# Side-chain changes in a minibinder against a putative zinc ribbon domain-containing protein

The target was a putative zinc ribbon domain-containing protein.

Target sequence: MGCNRFCQSCAMPMPDDSVLGTDRDGSVNSDYCRYCYDKGEFLHDVSMEEFIDMCSEFGEQAGMTNEQMREHCSKVFPTLKRWKK

Starting binder sequence: SEKARRRLLKRKLFKLMAVAIRQAFLKDELANHGGSMSGGRVANIRSQIERFQRLIIRLMAEIDALAAQ

The predicted pose of the binder on its target:
Amino acid sequence: MGCNRFCQSCAMPMPDDSVLGTDRDGSVNSDYCRYCYDKGEFLHDVSMEEFIDMCSEFGEQAGMTNEQMREHCSKVFPTLKRWKK
Amino acid sequence: SEKARRRLLKRKLFKLMAVAIRQAFLKDELANHGGSMSGGRVANIRSQIERFQRLIIRLMAEIDALAAQ
């Protein structure tokens, strides 16, 4: 069973509405998770590169080197809505 | 302190995101290449996915509790 919906800020899978963020009026936003997006605003005021650096810090806890995690995020994040030009 | 709480919350949020990203990668690797993998490698990847799922659930609970303070 694979998830087809991913947070467009951090690539986290969003299999149901409980992990969705909210727009300014409190309604759910299906593009972003609640750990990135709340009431119409991103919770992390950072560049994509800084966001990747922060995620990569925890690569070893995810079973890869921090460099491997950084490389993975660097390939994925530019395709996401928040970071796409 | 409030500053320490916010720093800890931020660290837990990024740890959650990194673990979730890795789990999604493993699920995709299994879906795309599992048919060409040995049974041992498939079992190992499934085990990692399960461990990451438990960690994700724990991190979500910790973040929600910390944010509610």

Every effect described here rests on a computed assessment of a predicted interface, so neither structures nor outcomes were measured.

## 1. A20D

The change A20D, in the binder's first helix, left predicted affinity about level with the starting design, which remained the baseline. Ala20 had packed against target Met12, whereas the aspartate lay against target Pro13. Nearby, binder Phe25 gained target Met64 and binder Ile21 lost target Phe77, shifts that may have balanced out.

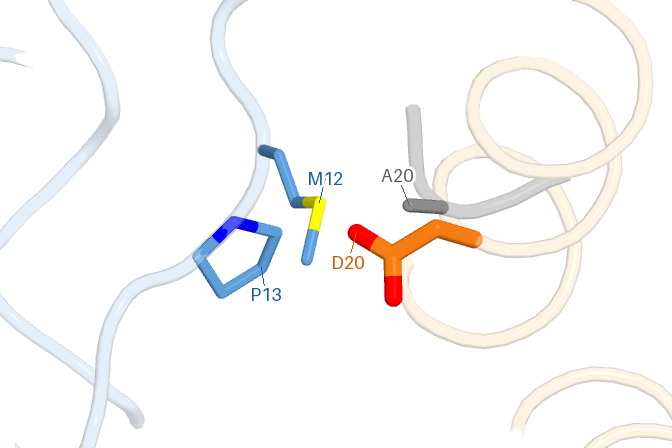
A20D beside Met12 and Pro13, with the old side chain gray, the new one orange and the target's residues blue. Each close-up shows one of several predicted models, with close polar atoms joined by dashes; only those that persist from model to model count as bonds in the text.

## 2. A24S + D64Y

Together, A24S + D64Y were computed to be unfavorable. Ala24, in the first helix, had only grazed target Phe6 and Pro13, while Asp64, in the second, had formed a salt bridge with target Arg34. Losing that charge pair may have mattered, but the variant could not be placed reliably, and neither change was tested alone.

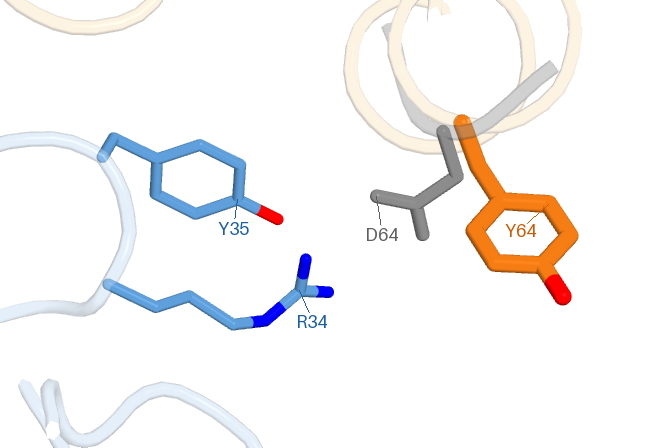
D64Y near target Arg34 and Tyr35, with the variant superimposed on the baseline pose.

## 3. I63F

Computed binding held steady with I63F, in the second helix, and the baseline was retained. Both side chains rested on target Tyr35, so the ring apparently offered nothing beyond isoleucine. Elsewhere, binder Met17 reached target Cys55 and binder Ile21 lost target Phe77.

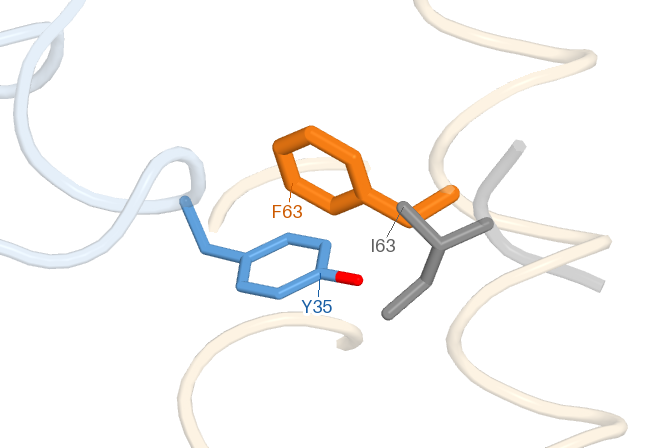
I63F beside target Tyr35.

## 4. A18F

The A18F variant was predicted to bind more weakly. Ala18 had sat on the first helix against target Phe58. No dependable arrangement emerged for the variant, but a space suited to a methyl group may have been too tight for a ring.

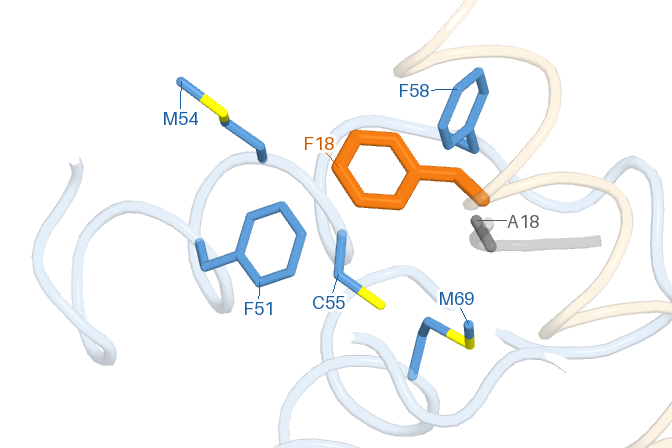
A18F among target Phe51, Met54, Cys55, Phe58 and Met69.

## 5. A18I

With A18I, predicted affinity also fell. The binder's placement was again uncertain. That two larger hydrophobic residues both did worse suggested limited room beside target Phe58, and Ala18 stayed.

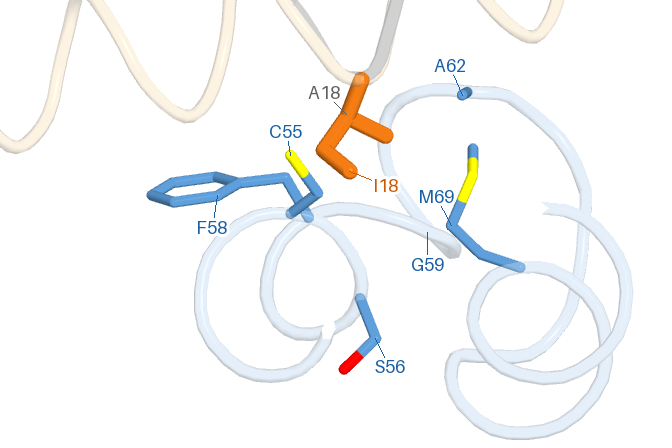
A18I superimposed on the baseline pose, with target Cys55, Ser56, Phe58, Gly59, Ala62 and Met69.

## 6. I21M

I21M, in the first helix, made little difference to computed binding and was not kept. Isoleucine had touched target Met69 and Phe77. Methionine retained Phe77 but exchanged Met69 for target His72 and Cys73, apparently an even trade in packing.

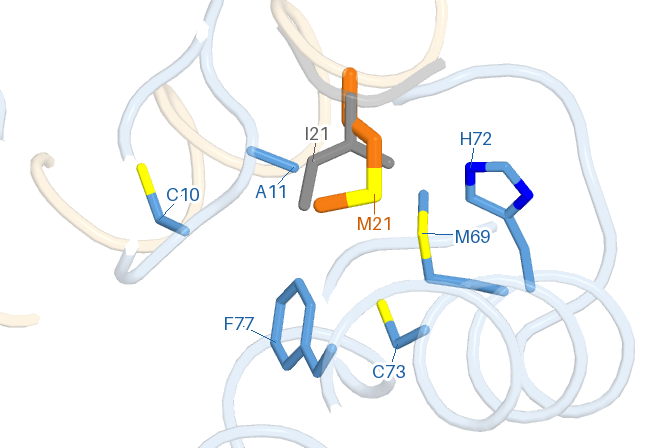
I21M with target Cys10, Ala11, Met69, His72, Cys73 and Phe77.

## 7. A20I

Predicted affinity was essentially unchanged by A20I, so alanine remained. Isoleucine preserved the contact with target Met12, which binder Met60 now touched as well. Unlike binder position 18, this site seemed to accommodate extra bulk.

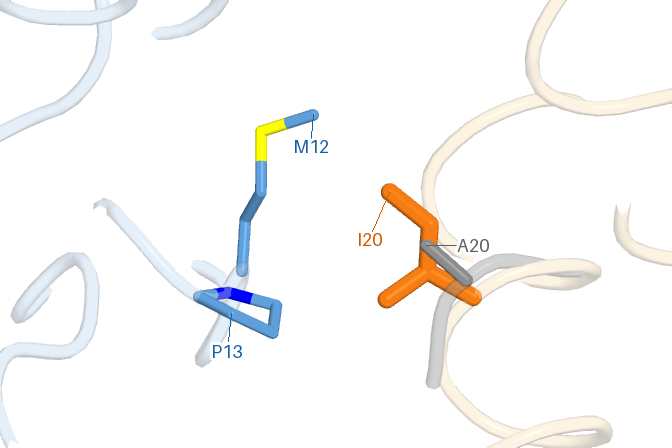
A20I beside target Met12 and Pro13.

## 8. R11M

R11M, in the first helix, was computed to be neutral and was set aside. Methionine gave up arginine's salt bridge to target Glu57 but still lay against target Phe58. The charge pair may have contributed little, as is common where water competes for charged groups.

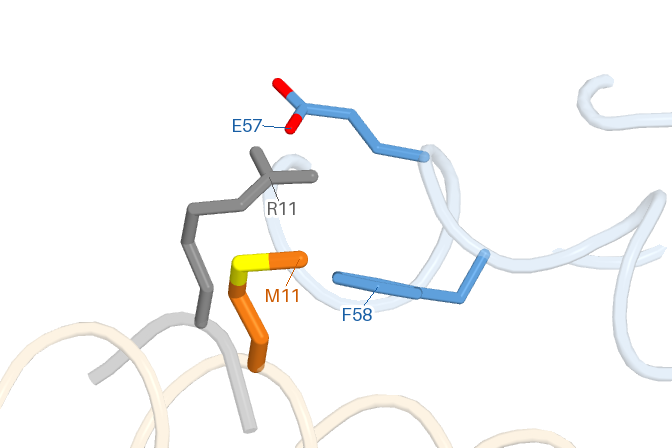
R11M beside target Glu57 and Phe58.

## 9. L16W

Computed binding went down with L16W. Leu16, in the first helix, had nestled against target Met12 and Tyr35. The much larger indole may not have fitted there, although the modelled complex was too uncertain to establish its contacts.

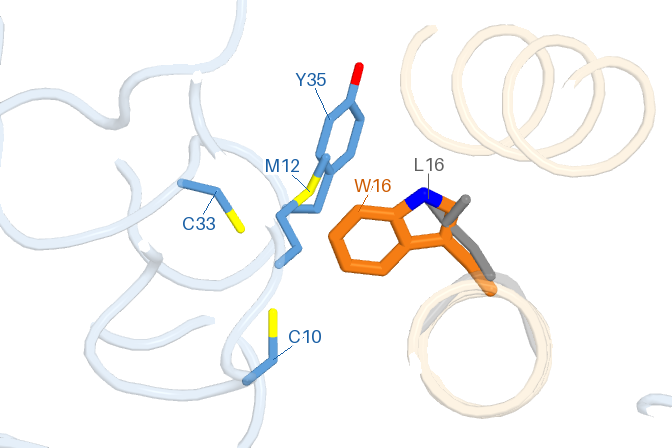
L16W with target Cys10, Met12, Cys33 and Tyr35.

## 10. M17F

The M17F variant was predicted to bind far more tightly and became the baseline. From the first helix, Met17 had contacted target Cys10, Tyr35, His44 and Phe51. Phenylalanine kept these and added target Cys36 and Cys55, while binder Met60 gained target Met12. The new side chain probably fitted this largely nonpolar pocket better than methionine had.

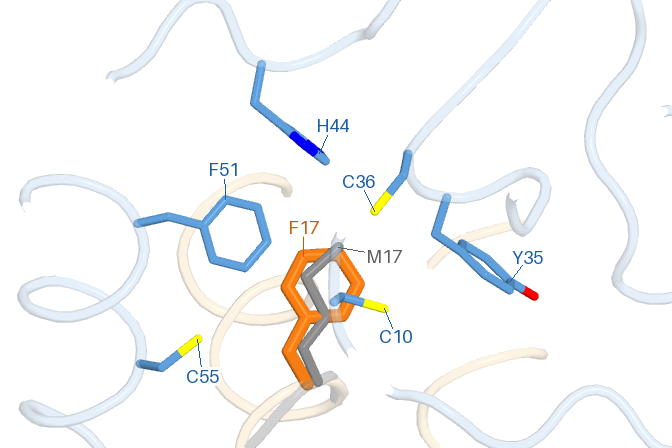
M17F among target Cys10, Tyr35, Cys36, His44, Phe51 and Cys55.

## 11. M60D + D64L

For M60D + D64L, both in the second helix, predicted affinity was lower than for the new baseline. Met60 had covered target Met12, Val19 and Tyr35; Asp60 instead formed a salt bridge to target Arg34 and a hydrogen bond to Tyr35. Leu64 lost the original bridge to Arg34 and found no stable partner, and binder Leu16 parted from target Met12. The new polar contacts may not have repaid the lost packing, but the two changes could not be judged separately.

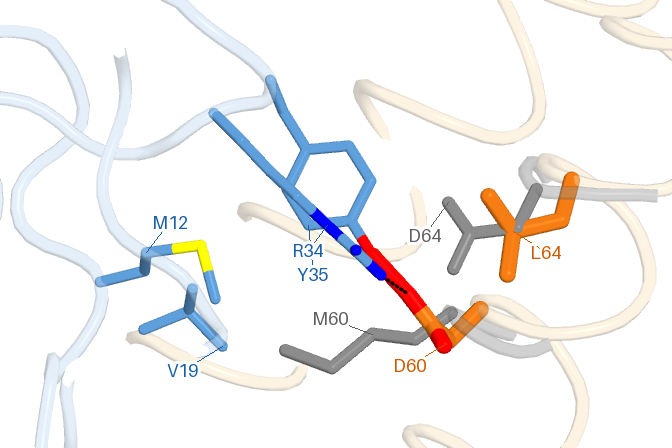
M60D + D64L with target Met12, Val19, Arg34 and Tyr35.

## 12. I63E

I63E was computed to be unfavorable. Glutamate still leaned on target Tyr35, but a carboxylate presumably suited that ring less than nonpolar isoleucine or phenylalanine. Packing was also lost between binder Lys15 and target Gln61, and between binder Met60 and target Met12. New contacts elsewhere, including a hydrogen bond from binder Asp64 to target Tyr35, did not compensate.

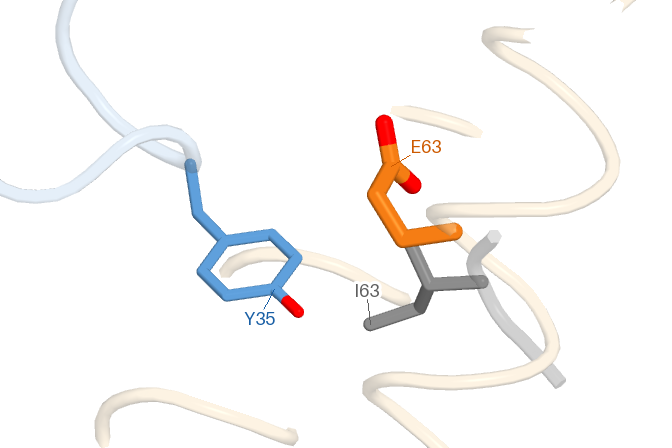
I63E beside target Tyr35.

## 13. F25M

Predicted affinity rose sharply with F25M, which joined M17F in the baseline. Phe25, late in the first helix, had touched only target His72, whereas methionine also engaged target Met64. Its flexible chain may have followed this surface more closely than a rigid ring could.

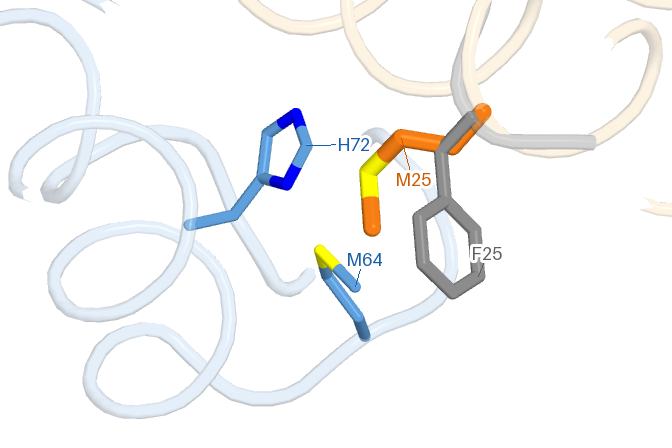
F25M beside target Met64 and His72.

## 14. R22V

With R22V, in the first helix, computed binding went down, so arginine stayed. Both residues packed against target Ala62 and Met64, and the contacts therefore did not explain the loss. Valine's shorter reach and weaker helix preference were possible causes.

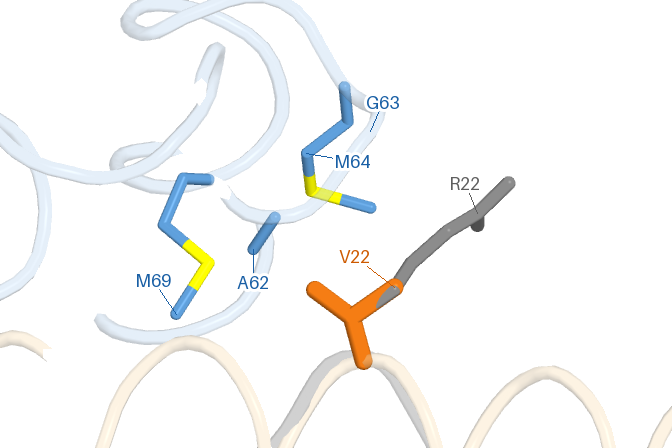
R22V with target Ala62, Gly63, Met64 and Met69.

## 15. F17K

F17K left predicted affinity about the same, and Phe17 was retained. Lysine kept target Cys10, Phe51 and Cys55, replacing packing on target Tyr35 and Cys36 with a hydrogen bond to the Tyr35 backbone. Binder Met60 lost target Met12. The pocket apparently did not require a ring, perhaps because a long hydrocarbon stem with an anchored amine served comparably.

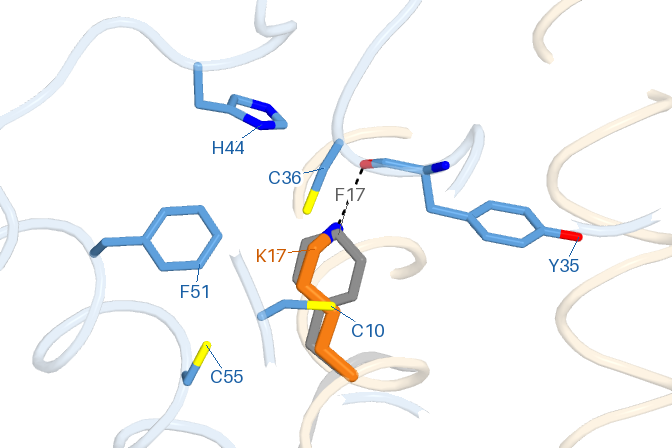
F17K among target Cys10, Tyr35, Cys36, His44, Phe51 and Cys55.

## 16. K10R + L13I

Computed binding went up with K10R + L13I, and both first-helix changes entered the baseline. Arg10 lay against target Met54, as lysine had. Ile13 kept leucine's contact with target Tyr35 and added target His44. That extra packing may have helped, but neither change could be credited alone.

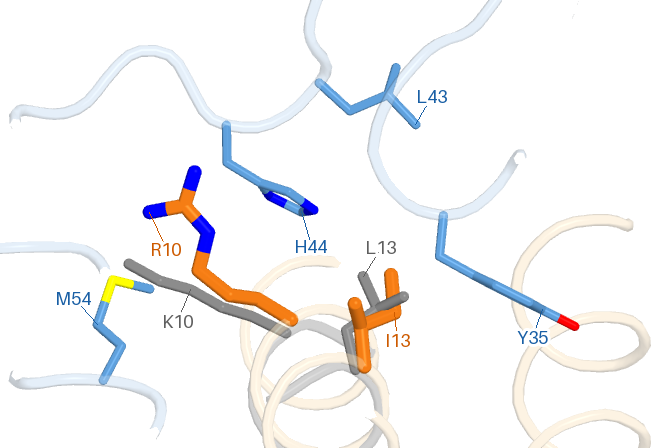
K10R + L13I with target Tyr35, Leu43, His44 and Met54.

## 17. I13E

I13E had no clear effect on predicted affinity and was not adopted. Glutamate lost target Tyr35 but both packed against and hydrogen-bonded to target His44. The polar interaction plausibly offset the missing hydrophobic one.

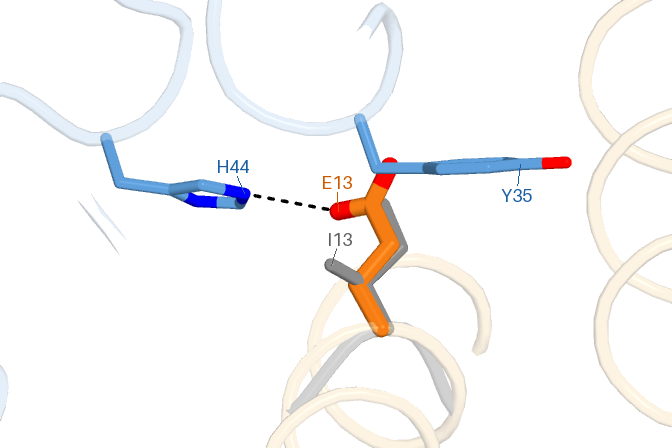
I13E beside target Tyr35 and His44.

## 18. A20S

The A20S variant was predicted to bind about as tightly as the baseline, which stood. Serine touched target Met12 just as alanine had. Together with aspartate and isoleucine, it pointed to a position tolerant of both size and polarity.

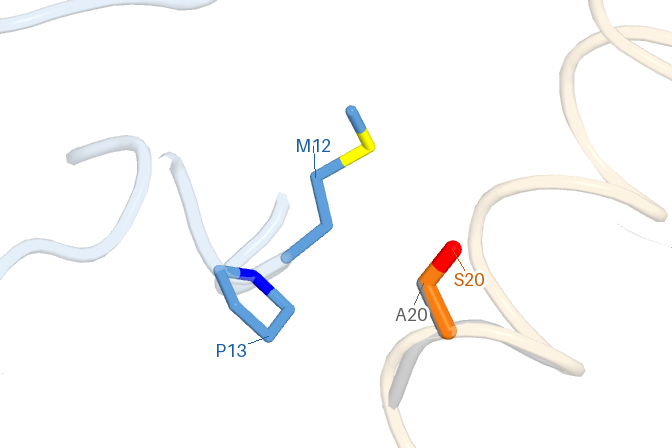
A20S beside target Met12 and Pro13.

## 19. K15W

Computed binding scarcely moved with K15W, in the first helix, and lysine was kept. Tryptophan preserved the packing against target Phe58 and Gln61 but lost the hydrogen bond to Gln61. Its broader surface may have made up the difference.

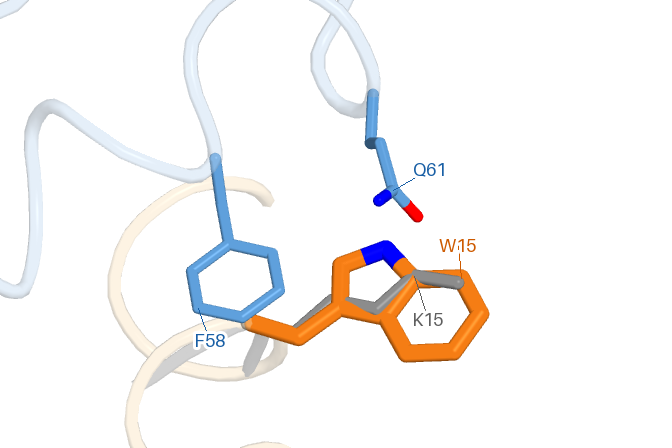
K15W beside target Phe58 and Gln61.

## What the target wants from a binder

The highest-ranked design carried K10R + L13I + M17F + F25M. Its interface was modelled with confidence, and its predicted affinity was far higher than that of the starting design.

Final binder sequence: SEKARRRLLRRKIFKLFAVAIRQAMLKDELANHGGSMSGGRVANIRSQIERFQRLIIRLMAEIDALAAQ

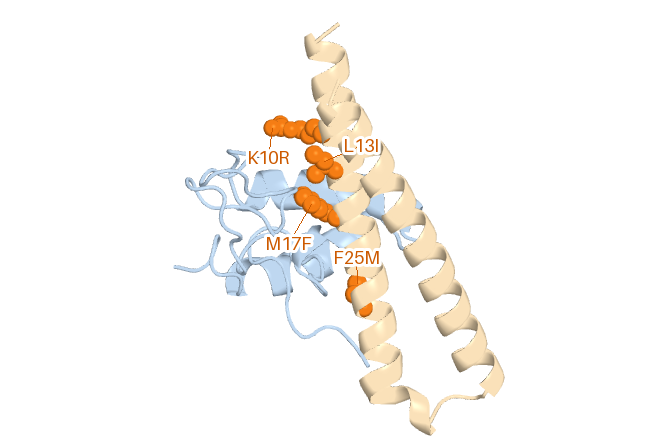
The final complex, with the target pale blue, the binder pale orange and side chains that differ from the start as orange spheres.

The predictions favored a largely hydrophobic interface carried by the binder's first helix. The largest gains came from phenylalanine at position 17, in the pocket around target Cys10, Phe51 and Cys55, and methionine at 25, against target Met64 and His72. Lysine served comparably at 17. Binder Arg10 and Ile13 helped as a pair, with glutamate an alternative at 13. Binder Phe14 packed broadly around target Phe51 and Phe58 but was never varied.

On the second helix, the predictions favored isoleucine or phenylalanine at 63 against target Tyr35, and nonpolar Met60 together with Asp64, the partner of target Arg34. Binder positions 11, 15, 20 and 21 tolerated the changes tried without benefiting. The computed results argued against larger residues at 18, tryptophan at 16, valine at 22, glutamate at 63, and both paired changes that removed Asp64.